# Editing a nanobody against a Methylobacterium acetyltransferase

A phenylalanine on a β-strand marks the binding site on this GNAT family N-acetyltransferase from Methylobacterium, next to a helical stretch rich in lysine and arginine. The binder is a nanobody of 119 residues.

Target sequence: MSGPAPRITRNRSDAEEIAQHLAACSASFVPPLETRVGIADYSEKLARRAERFEAWEADRLVGLVAIYCPENGGDAFVSNVSTVPDRARRGIAQSLLAEALAHARQRARTMSLQVNRRAPALALYRRLGFEAVSEDGDTLTLRLPFVERSEVAPRPSASSERPNPS

Starting nanobody: QVQLVESGGGLVQAGGSLRLSCGASGTTSAIDSMGWYRQASGKQRELVASIRDDGRTNYADSVKGRFTISRDNAKNTVYLQMNSLKPEDTAVYYCKAKLLNFAGTFDYWGQGTQVTVSS

Predicted complex (target, then binder):
Amino acid sequence: MSGPAPRITRNRSDAEEIAQHLAACSASFVPPLETRVGIADYSEKLARRAERFEAWEADRLVGLVAIYCPENGGDAFVSNVSTVPDRARRGIAQSLLAEALAHARQRARTMSLQVNRRAPALALYRRLGFEAVSEDGDTLTLRLPFVERSEVAPRPSASSERPNPS
Amino acid sequence: QVQLVESGGGLVQAGGSLRLSCGASGTTSAIDSMGWYRQASGKQRELVASIRDDGRTNYADSVKGRFTISRDNAKNTVYLQMNSLKPEDTAVYYCKAKLLNFAGTFDYWGQGTQVTVSS
């Protein structure tokens, strides 16, 4: 894949740009987004409330990840992950989601999302470490705990200095 | 998932007041709006009042001027102040939360609290 990388921004999109983006993406959702939400209302909420991670080609919003991230700890929630269809399979959504995860890891204990069990993106979320924690019909709730970073380097053994009594 | 717990119901004389509370827990940062519905015996559940995350409110005509919905975002709690109660206000009152995300619109309901207004 070659071509110029999209420009990445934070919180620069307005409700109209988000609505145009989501309308272009709607048929790619399972089920189509417009059958499940009012796109205009959803876009206005995202512009007002969400932390947004955006990819642009010129003035066109081609990728959007939107999350709710509490400032005082607690649980973060992914509200939206989308890429326009003609830019799919280029790693845009994965790149934006990685930025969103890095942001949330510093502020929250977990991140969760809801997704249809038949959505193609389910495989991506599982590779990123999201696991299903509940189901309601075709909707899964997935969670990624941030505290499971157990790869903290082992404390050097006290064998070279002093044994630890029990 | 969002869990809702109502409180504050009970028996009150006509003309009196009650304050209902609904506390939300779970993924509360995703809540778009919260509100109160009521269901009188033998009737359909109807909207009483709702409040969006931006503070906009909506009221049923039958309660305008008597009921006030408010929210405490720090506690993820909504309140319904019910004044000038009438026997017609007798019903089970339910809290509802609406979540809006790319998977859809999701409604969560509390168990309900009884309000009885005696004449």
């Amino acid at each position: 894949m070659s071509g110029p990388a999209p420009r990445i921004t934070r919180n620069r999109s307005d409700a109209e740009e988000i609505a145009q983006h989501l309308a272009a993406c709607s048929a790619s959702f399972v089920p189509p987004l417009e059958t499940r939400v009012g796109i205009a209302d959803y876009s206005e909420k995202l512009a007002r409330r969400a932390e947004r991670f955006e990819a642009w080609e010129a003035d066109r919003l081609v990728g959007l990840v939107a999350i709710y991230c509490p400032e005082n700890g607690g649980d973060a929630f992914v509200s939206n992950v989308s890429t326009v269809p003609d830019r799919a399979r280029r790693g845009i959504a994965q790149s934006l989601l990685a930025e969103a995860l890095a942001h949330a890891r510093q502020r929250a204990r977990t991140m969760s999302l809801q997704v249809n069990r038949r959505a193609p993106a389910l495989a991506l979320y599982r590779r990123l470490g999201f696991e299903a924690v509940s189901e309601d019909g075709d909707t899964l709730t997935l969670r990624l705990p941030f505290v499971e970073r157990s790869e903290v380097a082992p404390r050097p053994s006290a064998s070279s200095e002093r044994p630890n009594p029990s | 998932q969002v869990q809702l717990v109502e409180s504050g119901g009970g028996l009150v004389q006509a003309g009196g007041s009650l304050r209902l509370s609904c506390g939300a827990s779970g993924t509360t940062s995703a809540i778009d709006s919260m509100g109160w519905y009521r269901q009188a015996s033998g009737k359909q559940r109807e909207l009483v009042a709702s409040i969006r995350d931006d503070g906009r409110t909506n009221y049923a005509d039958s309660v305008k001027g008597r009921f006030t919905i408010s929210r405490d975002n720090a506690k993820n709690t909504v309140y319904l102040q019910m004044n000038s109660l009438k026997p017609e206000d007798t019903a089970v009152y339910y809290c509802k939360a609406k979540l809006l995300n790319f998977a859809g619109t999701f409604d969560y309901w509390g168990q309900g609290t009884q309000v009885t207004v005696s004449s």

Structures and binding changes alike are computed, not measured in the lab. Numbering is sequential along each chain. Each round edits the best design so far, called the parent, and is compared with it.

## The CDR3 tip and its neighbours

Round 1 evaluates N101R and F102V in CDR3, and the result is predicted to be a much looser binder than the parent. The binder's Phe102 packs against target Phe29, Ser79, Asn80 and Val81, while its backbone hydrogen-bonds to Tyr42 and the Ser79 backbone. Valine keeps only the Phe29 contact, and its backbone bonds to target Arg36 instead. Arg101 retains the asparagine's contacts with target Phe77 and Gln114 but leaves Ser79. The loop tip appears unseated, though either edit could be responsible.

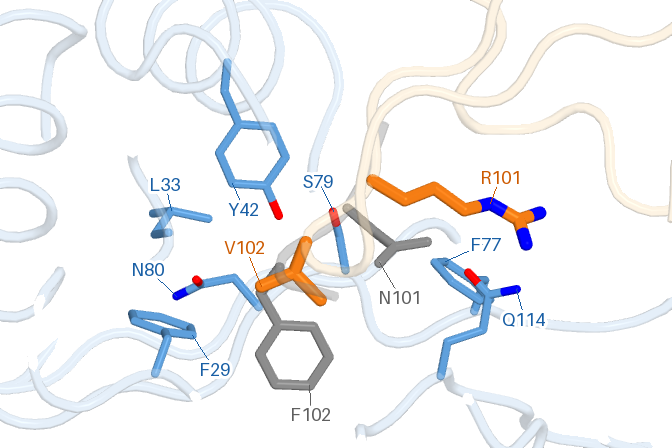
N101R and F102V near target Phe29, Tyr42, Phe77 and Ser79, with old side chains gray, new ones orange and target residues blue. Only one of the repeated predictions is pictured each time, with dashes for its possible hydrogen bonds; the description keeps to bonds found in a majority of the models.

In round 2, the L100I and G104W changes hurt predicted binding severely. In the parent, Leu100 rests on target Val37 and Tyr42, and Gly104 only grazes Arg36 and Val37. The variant cannot be placed reliably, so its contacts offer no explanation.

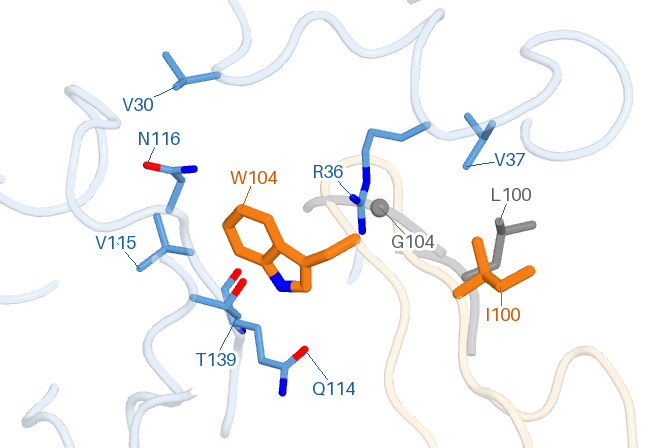
L100I and G104W with target Arg36, Val37 and Gln114.

With the parent as the baseline, A30P in CDR1 and F102L sharply lower predicted affinity in round 3. Pro30 keeps a backbone bond to target Lys45 but trades Phe77 for Arg49 and Tyr68. Leu102 still finds hydrophobic partners in target Phe29 and Tyr42, yet, like valine, exchanges the backbone bonds with Tyr42 and Ser79 for one to Arg36. Packing alone may not replace those bonds.

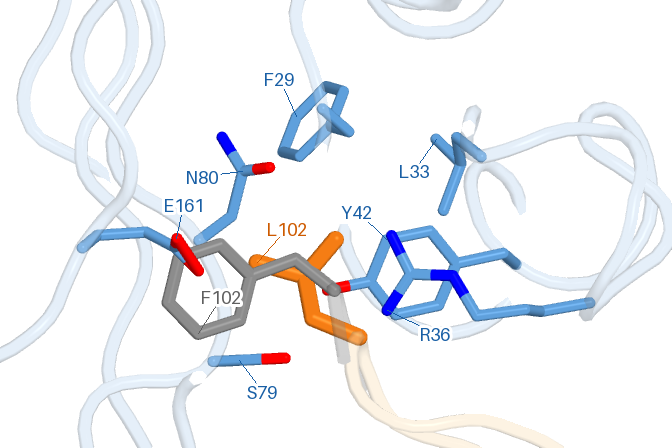
F102L among target Phe29, Arg36, Tyr42 and Ser79.

In the presence of L100I and F102A, modelled binding appears enhanced in round 4. Ile100 covers target Val37 and Tyr42 as leucine does. Ala102 gives up most of the ring's packing but keeps Phe29 and both backbone bonds, suggesting that a small side chain lets the loop lie snugly against the target strand. Both edits enter the parent, with their separate shares unknown.

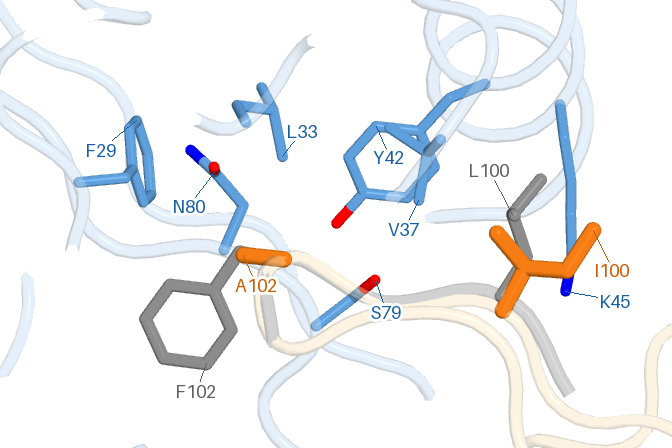
L100I and F102A with target Phe29, Val37, Tyr42 and Ser79.

## The CDR3 flank and CDR1

Under F106R, in round 5, the interface is expected to become neither appreciably stronger nor weaker. The binder's Phe106 lies on target Gln114 and Thr139. Arginine forms a salt bridge with Asp136 and a hydrogen bond to Thr139, but also approaches the positive Arg36, so gains and costs may cancel. The parent keeps phenylalanine.

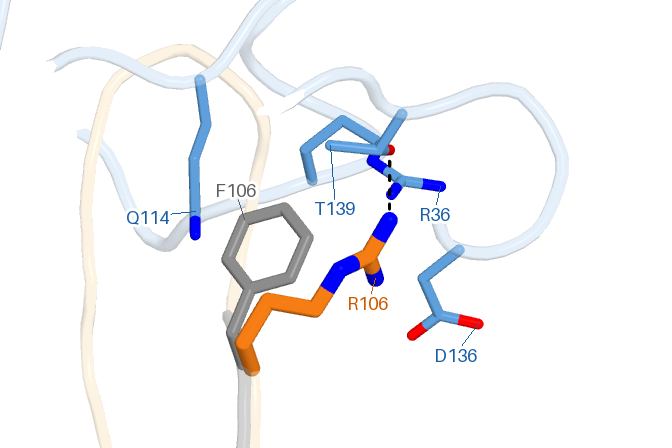
F106R with target Arg36, Gln114, Asp136 and Thr139.

With G26M and F106N, in round 6, the binder is predicted to hold the target more firmly. Gly26 in CDR1 scarcely reaches target Asp75, whereas the flexible, hydrophobic methionine packs on Phe77. Asn106 only brushes Arg36 and Gln114, and the binder's Thr27 moves from target Asp75 to Pro70. Covering Phe77 is a plausible source of the gain, though neither edit is tested alone. Both are carried forward.

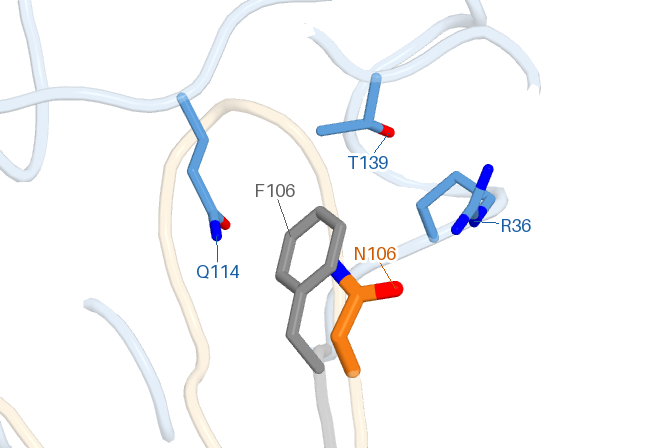
F106N with target Arg36, Gln114 and Thr139.

## The basic helix and the loops around it

Round 7 evaluates D53Y in CDR2, and the result is a tighter predicted binder than the parent. Asp53 forms a salt bridge with target Arg48 and a backbone bond to Arg49. Tyrosine instead packs on Lys45 and Arg49, whose long side chains suit an aromatic ring, while the binder's Asp54 takes over the Arg48 bridge. The design thus seems to gain packing without losing the charge pair, and Tyr53 joins the parent.

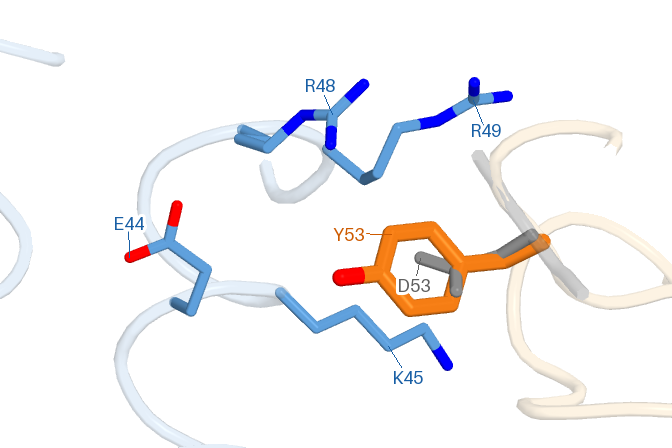
D53Y with target Lys45, Arg48 and Arg49.

In round 8, the D32N and T105I changes greatly hurt predicted binding. Asparagine lacks the charge with which CDR1's Asp32 pairs with target Lys45, and isoleucine lacks the hydroxyl with which CDR3's Thr105 bonds to the target's Arg36 backbone. Either loss could matter, but no dependable pose emerges to show which.

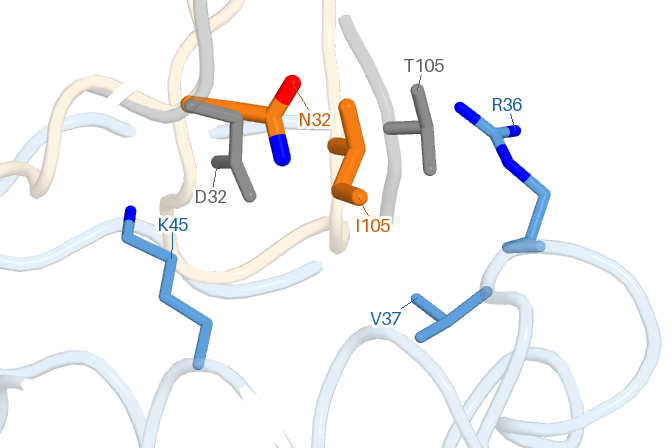
D32N and T105I, laid onto the parent's pose, with target Arg36, Val37 and Lys45.

## CDR3 and CDR1 along the strands

Relative to the parent, N101L and N106D lower computed affinity substantially in round 9. The binder's Asn101 packs on target Phe77 and Ser79 and hydrogen-bonds to Gln114. Leucine, with no amide, keeps only Ser79 and adds a backbone bond to Arg36. Asp106 finds no stable partner. Since Asn106 makes little contact anyway, position 101 is the likelier cause.

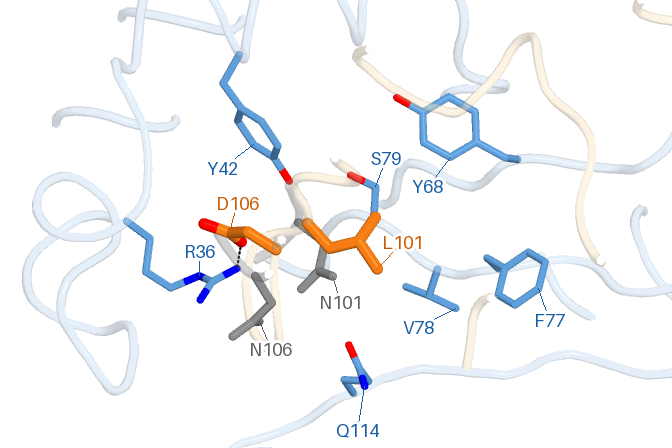
N101L and N106D with target Arg36, Phe77, Ser79 and Gln114.

In the presence of A103S and G104Y, predicted binding appears greatly diminished in round 10. Ser103 loses alanine's packing on target Gln114 and bonds through its backbone to Arg36. Tyr104, despite its size, only skims Arg36, Gln114 and Thr139. The whole binder shifts, perhaps because this turn needs glycine's compactness or flexibility.

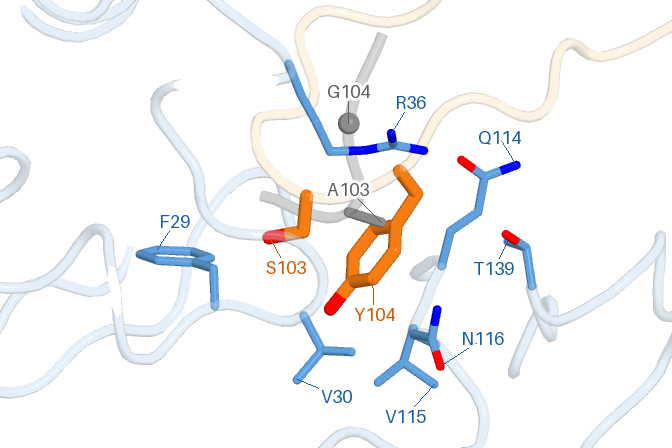
A103S and G104Y with target Arg36, Gln114 and Thr139.

Under T27W, in round 11, the interface is expected to become weaker. CDR1's Thr27 touches target Pro70, while tryptophan hydrogen-bonds to Asp75 and spreads over Phe77, Ser112 and Thr141. However, the binder's Met26 leaves Phe77 and its Gln1 loses a bond to target Ser134. The large ring appears to displace useful contacts as it makes its own.

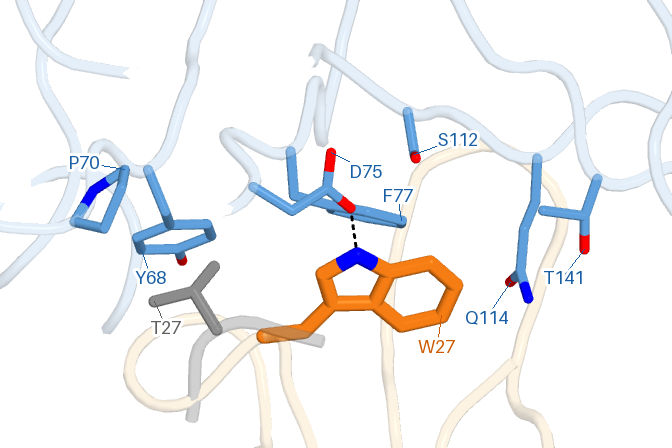
T27W with target Pro70, Asp75, Phe77 and Thr141.

With G104V and N106H, in round 12, the modelled binder holds the target far less firmly. Two light contacts become closer ones, with Val104 on target Gln114 and Thr139, and His106 on Gln114 and Asp136. Yet the pose shifts, and the binder's Ala30 loses target Lys45 and Phe77. All three replacements of Gly104 accompany a shifted or uncertain pose, although each comes with a second edit.

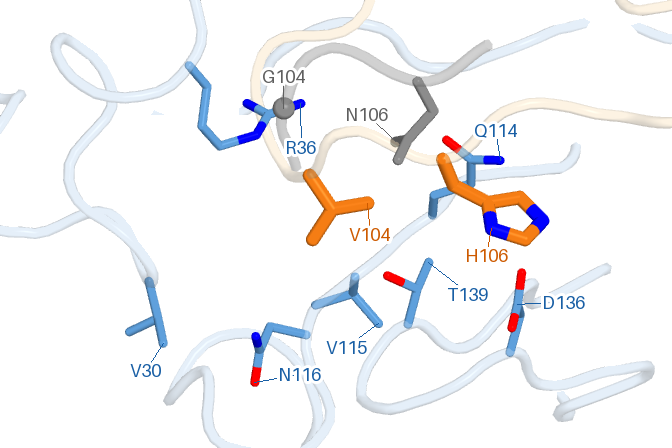
G104V and N106H with target Arg36, Gln114, Asp136 and Thr139.

## The hydrophobic patch under CDR3

Round 13 evaluates I100W and Y108H, which give a far looser predicted binder. Tryptophan keeps isoleucine's contact with target Tyr42 but leaves Val37 for Asp41, suggesting that it overhangs the patch. His108, shorter than tyrosine, loses the hydrogen bond to target Gln114 and settles on nothing else. Both may contribute.

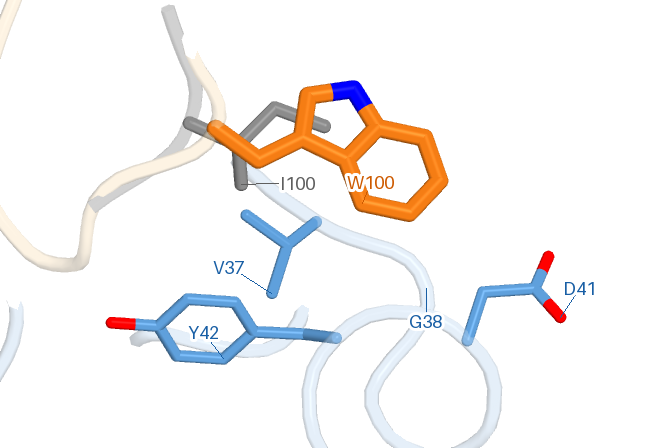
I100W with target Val37, Asp41 and Tyr42.

In round 14, the L99T and A102L changes hurt predicted binding badly. The binder's Leu99 packs on target Phe77, a contact the smaller, polar threonine does not maintain. Leu102 touches Phe29 and Asn80 but again swaps the Tyr42 and Ser79 backbone bonds for one to Arg36. Size alone cannot explain this, since the original phenylalanine keeps both, so branching near the backbone may be the difficulty.

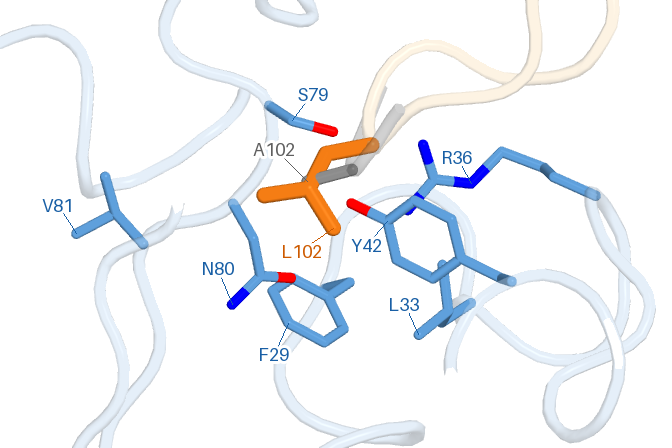
A102L with target Phe29, Arg36, Tyr42 and Ser79.

Against the parent, I100P and N106T steeply lower predicted affinity in round 15. Proline constrains the backbone and makes only glancing contact with target Val37 and Tyr42, where isoleucine packs. Thr106 gains a hydrogen bond to target Gln114, which apparently cannot offset the loss.

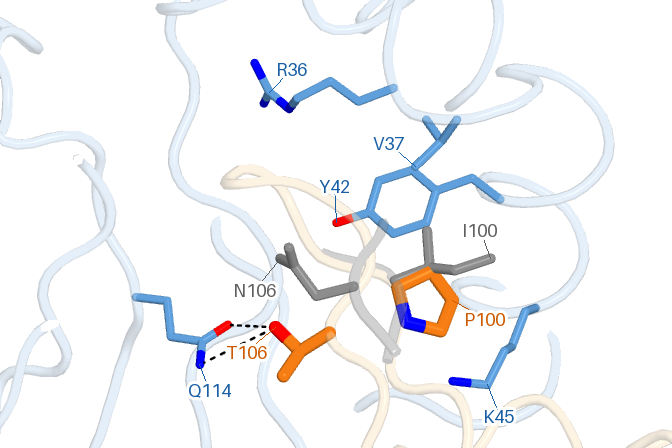
I100P and N106T with target Arg36, Val37, Tyr42 and Gln114.

## What the target favors

The best design is the one from round 7, carrying G26M, D53Y, L100I, F102A and F106N. Its interface is modelled with confidence, and it is predicted to bind far better than the starting nanobody.

Final nanobody: QVQLVESGGGLVQAGGSLRLSCGASMTTSAIDSMGWYRQASGKQRELVASIRYDGRTNYADSVKGRFTISRDNAKNTVYLQMNSLKPEDTAVYYCKAKLINAAGTNDYWGQGTQVTVSS

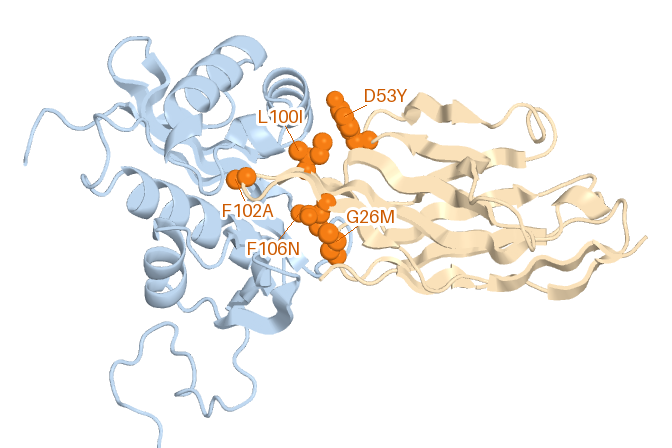
The final complex, with the target pale blue, the binder pale orange and side chains that differ from the start as orange spheres.

The predictions favor a compact CDR3 tip. Binder position 100 suits a medium aliphatic side chain on target Val37 and Tyr42, and position 102 suits alanine, with its backbone bonded to Tyr42 and Ser79. Target Phe77 is best covered by the binder's Met26, Ala30, Leu99 and Asn101. Polar groups at binder positions 101 and 108 meet target Gln114, and the hydroxyl at 105 meets the Arg36 backbone. Along the basic helix, the models favor an aromatic ring at binder position 53, with acids at 32 and 54 for target Lys45 and Arg48. Position 106 needs little contact.

The models disfavor tryptophan at binder position 27. With less certainty, because these edits come in pairs, they also disfavor valine or leucine at 102, proline or tryptophan at 100, and replacing Gly104. New contacts tend not to help when they pull the loops away from their existing partners.